# Designing a nanobody against Chitinimonas TonB

A loop glutamate stands out on the energy transducer TonB from Chitinimonas, because three loops of our starting nanobody converge on it. The target sequence may represent just one domain of the protein.

Target: MLLLLAACATPPAPAPAAKAPVPVAAPQPAVPAAAPVDPLPDYIDKVRRQIRGNMLYRSKSGNPEAMFEISLRPDMSIVSVKRIRASGDAAFDRAVQRAIEKMRKYPPLPAGVEFSLFEKHKIKYRLHENR

Starting nanobody: QVQLVESGGGSVQAGGSLRLSCAASGSDISLYNMGWFRQAPGKEREGVAALRSSSGTTYYANSVKGRFTVSLDNAKNTVYLQMNSLKPEDTALYYCAATAFKARDLLAPSSYYYWGQGTQVTVSA

The predicted pose of the binder on its target:
Amino acid sequence: MLLLLAACATPPAPAPAAKAPVPVAAPQPAVPAAAPVDPLPDYIDKVRRQIRGNMLYRSKSGNPEAMFEISLRPDMSIVSVKRIRASGDAAFDRAVQRAIEKMRKYPPLPAGVEFSLFEKHKIKYRLHENR
Amino acid sequence: QVQLVESGGGSVQAGGSLRLSCAASGSDISLYNMGWFRQAPGKEREGVAALRSSSGTTYYANSVKGRFTVSLDNAKNTVYLQMNSLKPEDTALYYCAATAFKARDLLAPSSYYYWGQGTQVTVSA
């Protein structure tokens, strides 16, 4: 029996009367062929993967997380790396700091992203990102 | 993907105060420039206040300077709009917005691509 009783669509629960035509959504960038994809999450993941590629750390049980404040020049070179929140595992924290410093430069920013947001920024690094 | 949710709207008498909140999820909001916008019935959406997150520099529409203050709480991933000395002409639906792209005018709606649903502010005489 394959007939769905949805043949007569249940009347949709009426959305409360939309107030007068929703002000045309703020002039969001018109959402033409595709909504603009925010490049920052993927970019941050790329930075974290470079840090992970430079890590020299013998993993133990647990999932330490530290936070660093990083300063960059406009050419994306790293000026300073400052731990601003310790993970509770000093060996992990030192390994992360060295891994960041070994990058020497961040990857190029995605087109159009404002450099000043990265001139001095915070990044969290967790041993197991999916946990 | 950043999601923005405004709250704190309501009705108030002229001369009163309200604080709007914009809670962000899905990303660290300190990596975004933030703006507050409003739209009154029959009018176009206009910029009210903005915050350049990298420097903490703030920008205000002339109509709200000295009365409104924008601020960022990094720990709560939340942007605030403190509205003092409210006037009936401040009545509008208020929106929070975010962008990481370069923009010449952070009070221009076209500079932003993340938007909240809006919260209503009504100021009675």

All structures and outcomes here come from computation, not from measurement. Numbering is sequential along each chain rather than following an antibody scheme.

That glutamate is target E114, met by binder N33 in CDR1, R52 in CDR2, and A100 and K102 in CDR3. Target D38 accepts hydrogen bonds from binder Y32, Y113 and Y114, while binder L31 and F101 supply nonpolar packing. Every substitution is made in the binder, on the running best.

## Trial 1: L31N/N33H/K102R

The L31N/N33H/K102R variant loses predicted affinity. No reliable pose emerges, so we reason from the old contacts. Asparagine is a polar replacement for a leucine lying against target I44 and F118, and the other substitutions enlarge two partners of target E114. We cannot separate their effects.

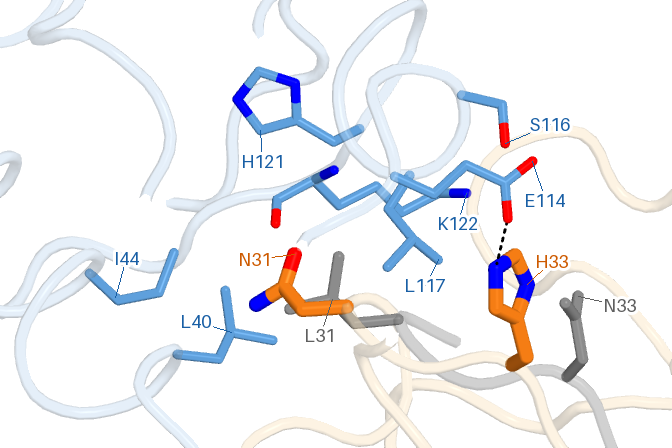
L31N and N33H near target I44 and E114, with old side chains gray, new ones orange and target residues blue. In every panel, a dashed line is a polar contact in that particular model; only those that persist from model to model count as bonds in the text.

## Trial 2: L31E/Y113R

The predicted affinity conferred by L31E/Y113R trails that of the running best by a wide margin. The pose is uncertain, but a glutamate plausibly suits target I44 and F118 poorly. Arginine in CDR3 could in principle pair with target D38, though it sacrifices the tyrosine's ring packing and hydroxyl bond.

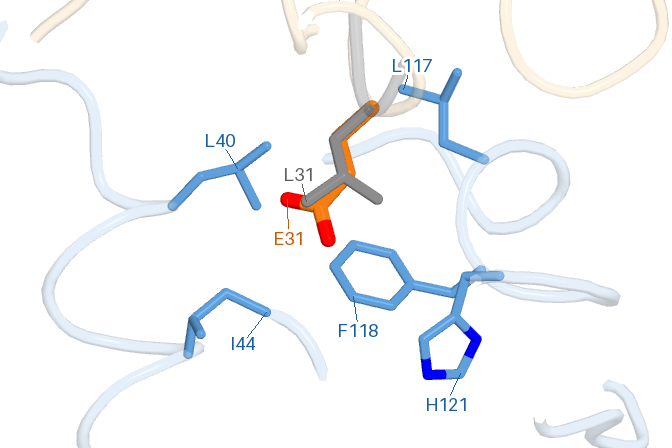
L31E, laid onto the earlier pose, near target I44 and F118.

## Trial 3: L31F/Y32F

In complex with the target, the L31F/Y32F variant is predicted to bind less favorably than the running best. Both CDR1 positions now carry nonpolar rings, and the binder cannot be placed with confidence. Y32F removes the hydroxyl that bonds to target D38, a possible cost, although the bulkier F31 may also matter.

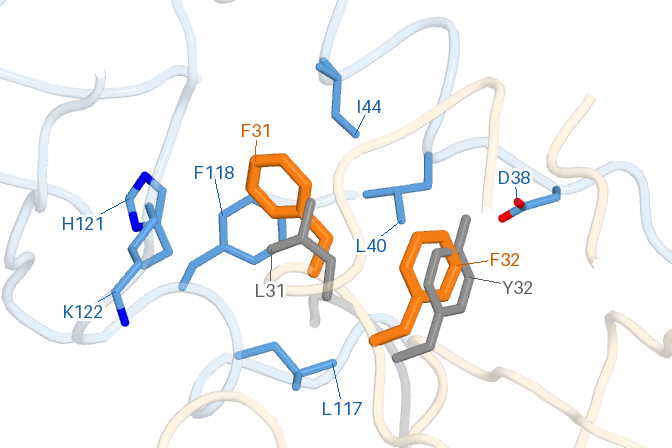
L31F and Y32F near target D38, L40, I44 and F118.

## Trial 4: N33R/F101L/Y114E

What N33R/F101L/Y114E does is reduce predicted binding. With no dependable pose, the causes remain inferences. Leucine offers target P39, G112 and V113 less surface than phenylalanine, and Y114E puts an acid where a hydrogen bond donor faces target D38. Any attraction between R33 and target E114 appears insufficient to compensate.

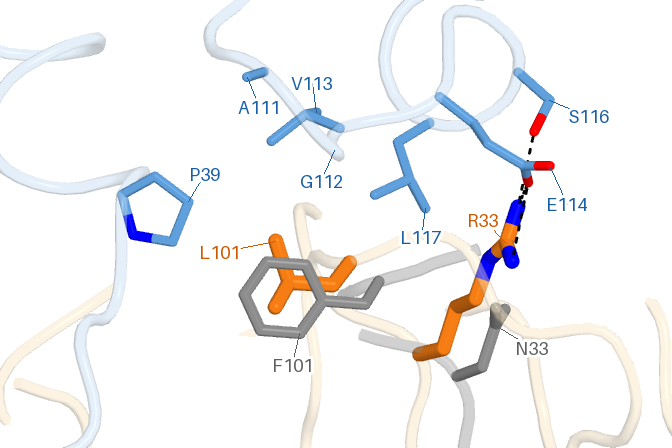
F101L and N33R near target P39, V113 and E114.

## Trial 5: N33H/A103G

For N33H/A103G, the computed consequence is that binding worsens, and the pose is unresolved. Histidine may not reproduce asparagine's hydrogen bond to target E114. Binder A103 has no lasting target contact, but glycine could loosen CDR3.

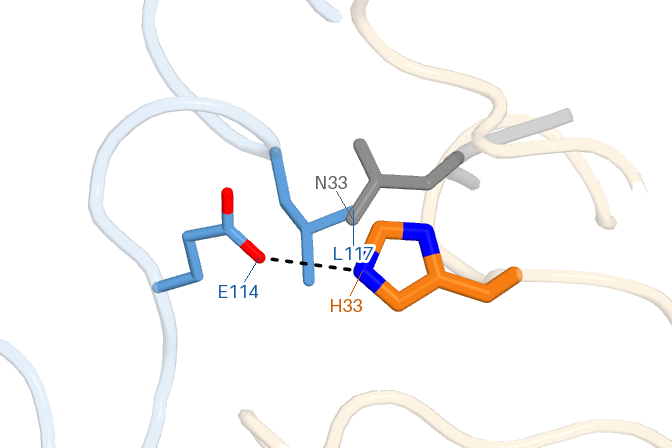
N33H near target E114 and L117.

## Trial 6: N33S/R52G

The N33S/R52G variant loses predicted affinity and settles into no clear pose. Glycine deletes the salt bridge to target E114, and serine may be too short to preserve the neighboring hydrogen bond. Together they probably leave that carboxylate short of partners.

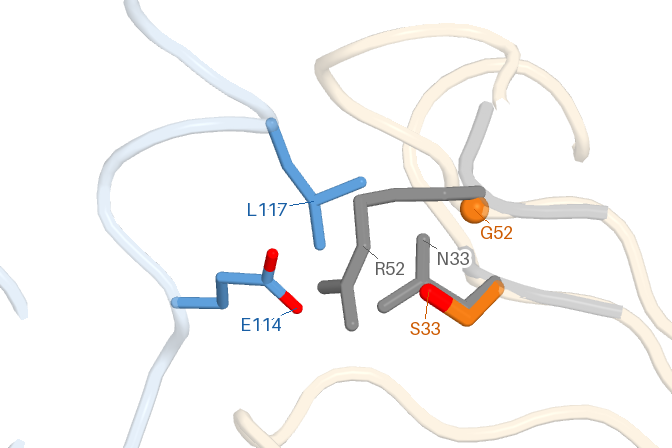
N33S and R52G, laid onto the earlier pose, near target E114 and L117.

## Trial 7: S30N/L31K

The expected affinity conferred by S30N/L31K falls far below that of the running best. Binder S30 makes no persistent contact, so suspicion falls on lysine replacing the leucine beside target I44 and F118. Both charge signs have now accompanied large losses here, though without trustworthy poses or isolated tests.

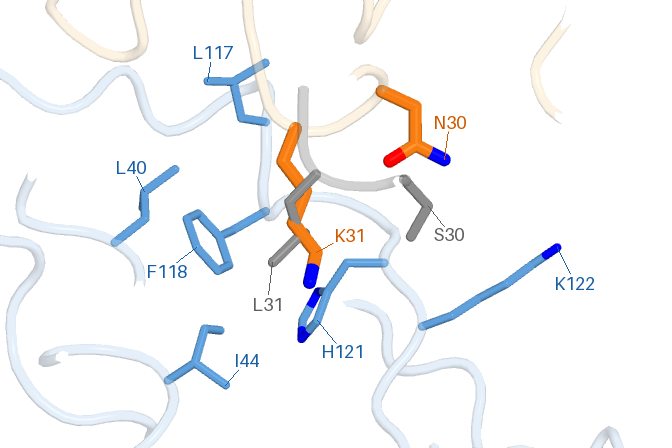
L31K and S30N near target L40, I44 and F118.

## Trial 8: L31N/F101L

The L31N/F101L variant is predicted to bind far less favorably than the running best. No convincing pose forms. Thinning two nonpolar contacts at once, one with target I44 and F118 and one with target P39 and V113, may leave too little to seat the binder.

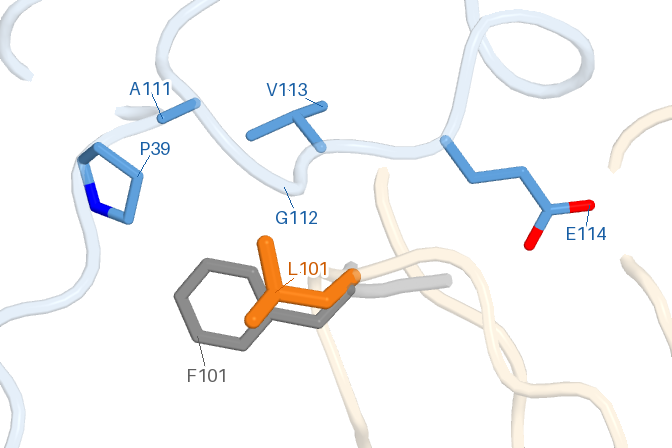
F101L, laid onto the earlier pose, near target P39, G112 and V113.

## Trial 9: L31Y/S54G

What L31Y/S54G does is leave predicted binding about as it was. Tyrosine keeps the packing on target I44 and F118, reaches H121 and hydrogen bonds to the K122 backbone. In CDR2, glycine gives up serine's hydrogen bond to target S116 and its contact with L117. Gain and loss may cancel, and the starting design remains the running best.

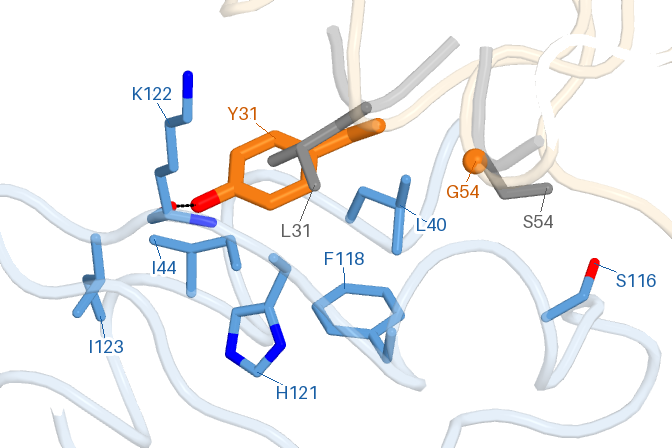
L31Y and S54G near target I44, S116, F118, H121 and K122.

## Trial 10: L31N/A100L

For L31N/A100L, the computed consequence is that binding improves greatly, and both substitutions carry forward. The pose shifts. Binder position 100 trades packing on target L40 for P39 and V113, keeping its backbone bond to E114, while N31 rests against target L40 and F118. Binder Q1 gains a hydrogen bond to the target D38 backbone as binder Y114 loses its bond to that residue.

The larger leucine plausibly fills nonpolar space better than alanine. Since L31N also appears in two variants predicted to be weaker, its effect may depend on its companions.

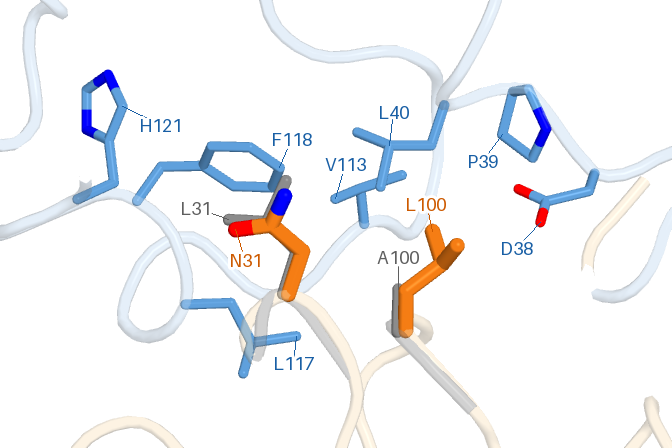
A100L and L31N near target P39, L40, V113 and F118, with the old binder laid onto the new pose.

## Trial 11: L100M/A103F

The L100M/A103F variant loses much of its predicted affinity, and its placement is unreliable. Flexible methionine may fit target P39 and V113 less snugly than branched leucine. Alternatively, a bulky ring at the previously noncontacting position 103 may disturb CDR3.

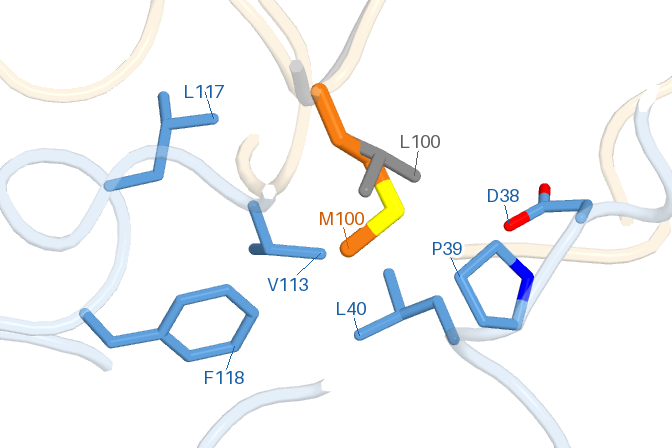
L100M, laid onto the earlier pose, near target P39, L40 and V113.

## Trial 12: G26D/S27A/Y32M

The predicted affinity conferred by G26D/S27A/Y32M is far below that of the running best. No firm pose is available. Binder G26 and S27 only graze target P41, with S27 also brushing D38, whereas Y32 bonds to target D38 and packs against L40. Methionine lacks both ring and hydroxyl, and the added aspartate may be unwelcome near target D38.

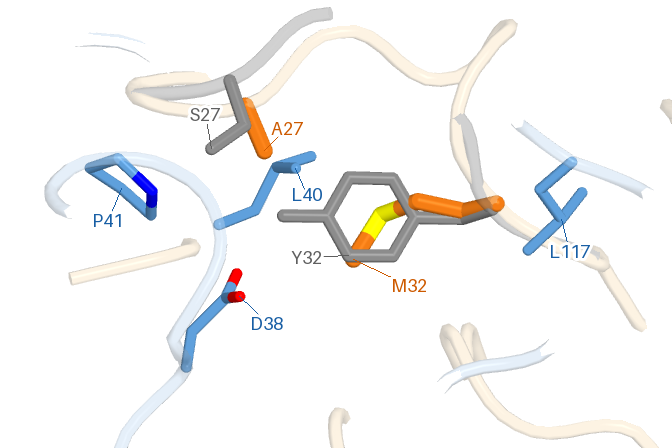
Y32M and S27A, laid onto the earlier pose, near target D38, L40 and P41.

## Trial 13: G26L/S55R/L100P

In complex with the target, the G26L/S55R/L100P variant is predicted to bind more favorably than the running best, and all three substitutions carry forward. In CDR2, R55 forms a salt bridge with target E119, where serine had no stable contact. P100 packs against target L40 instead of P39 and V113, and retains the backbone bond to E114, which a proline can accept through its carbonyl. L26 has no steady partner.

As the pose shifts, binder Y114 gains hydrogen bonds to the backbone of target P36 and D38. Binder Q1 loses its bond to target D38, and N31 leaves target L40. The new charge pair and a stiffer CDR3 are plausible contributors, but neither is isolated.

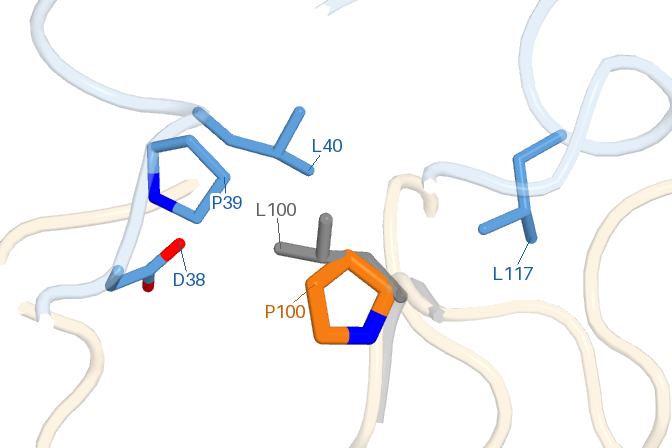
L100P near target D38, P39 and L40, with the old binder laid onto the new pose.

## Trial 14: S27H/N31I/A103Y

What S27H/N31I/A103Y does is sharply reduce predicted binding. Isoleucine adds target L40 and I44 to the F118 contact, while Y103 finds no regular partner. H27 packs against target I44, I123 and K124, and binder H27, D28 and N74 all hydrogen bond to target K122.

However, the shifted pose pulls binder Q1 and V2 off target D38 and breaks P100's backbone bond to target E114. These anchors seem to be worth more than the new contacts.

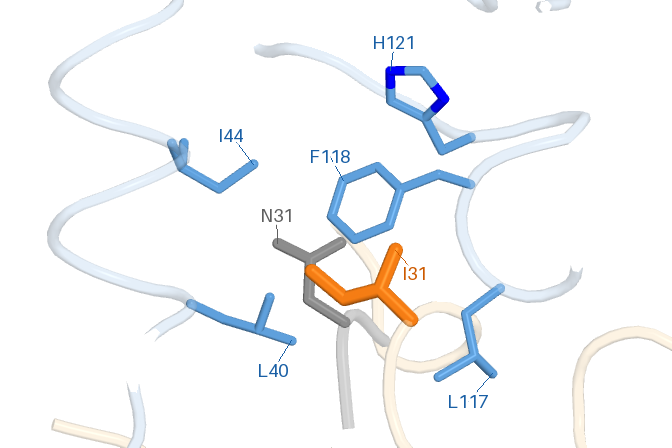
N31I near target L40, I44 and F118.

## Trial 15: Y32L/P100E

For Y32L/P100E, the computed consequence is that binding worsens greatly, with no well-defined pose. Leucine cannot replace tyrosine's hydrogen bond to target D38. Glutamate brings charge to a position packed against target L40, between two target acids, D38 and E114. Either change could be costly.

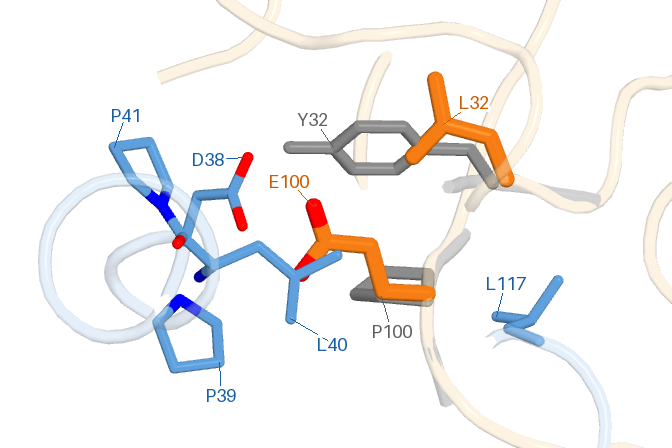
P100E and Y32L, laid onto the earlier pose, near target D38, P39 and L40.

## Trial 16: S53D/Y114S

The S53D/Y114S variant suffers a large drop in predicted affinity. In CDR2, D53 turns a glancing contact with target L117 into packing and bonds to S116, but brings its negative charge close to target E114. Binder S114 loses the tyrosine's contacts with target P36 and D38. The pose moves, and binder S54 gains a bond to the target K120 backbone while Q1 and V2 release target D38. Repulsion and lost anchoring probably outweigh the additions.

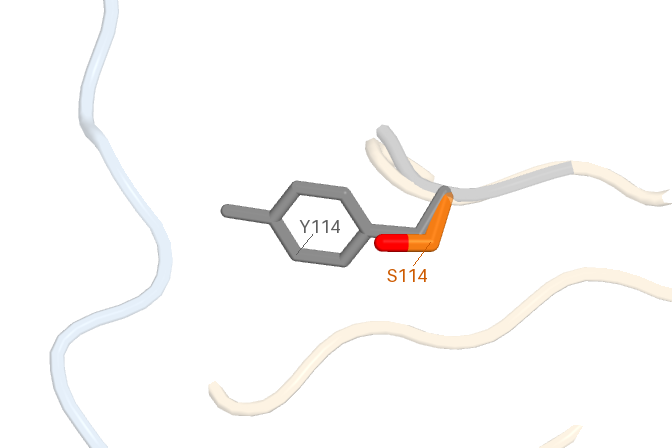
Y114S, with the old binder laid onto the new pose and no target residue close enough to draw.

## What this target wants

The best design overall comes from trial 13 and differs from the start by G26L/L31N/S55R/A100P. Its modelled interface is confident, and its predicted binding is far better than the starting nanobody's.

Final nanobody: QVQLVESGGGSVQAGGSLRLSCAASLSDISNYNMGWFRQAPGKEREGVAALRSSRGTTYYANSVKGRFTVSLDNAKNTVYLQMNSLKPEDTALYYCAATPFKARDLLAPSSYYYWGQGTQVTVSA

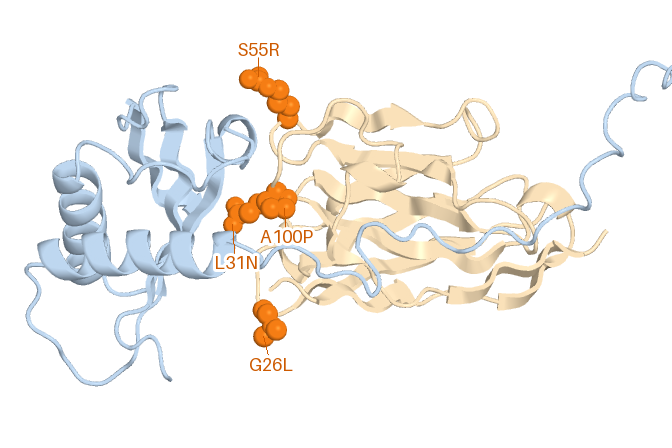
The final complex, with the target pale blue, the binder pale orange and side chains that differ from the start as orange spheres.

The predictions favor a binder that serves both acidic anchors. Target E114 takes a hydrogen bond from binder N33, a salt bridge from R52 and a backbone bond from position 100. Target D38 is held by binder tyrosines 32 and 114 and the N-terminus. Binder R55 adds a salt bridge to target E119.

Between the anchors, the models prefer nonpolar side chains: proline or leucine at binder position 100, and F101 against target P36, P39 and V113, with K102 bonding to the target G112 backbone. Binder position 31, beside target F118, tolerates leucine, tyrosine or asparagine, depending on context.

Although every trial combines substitutions, the predicted losses argue against charge at binder position 31, acids near target D38 or E114, removal of the anchoring tyrosines or F101, and new contacts gained by giving up the anchors.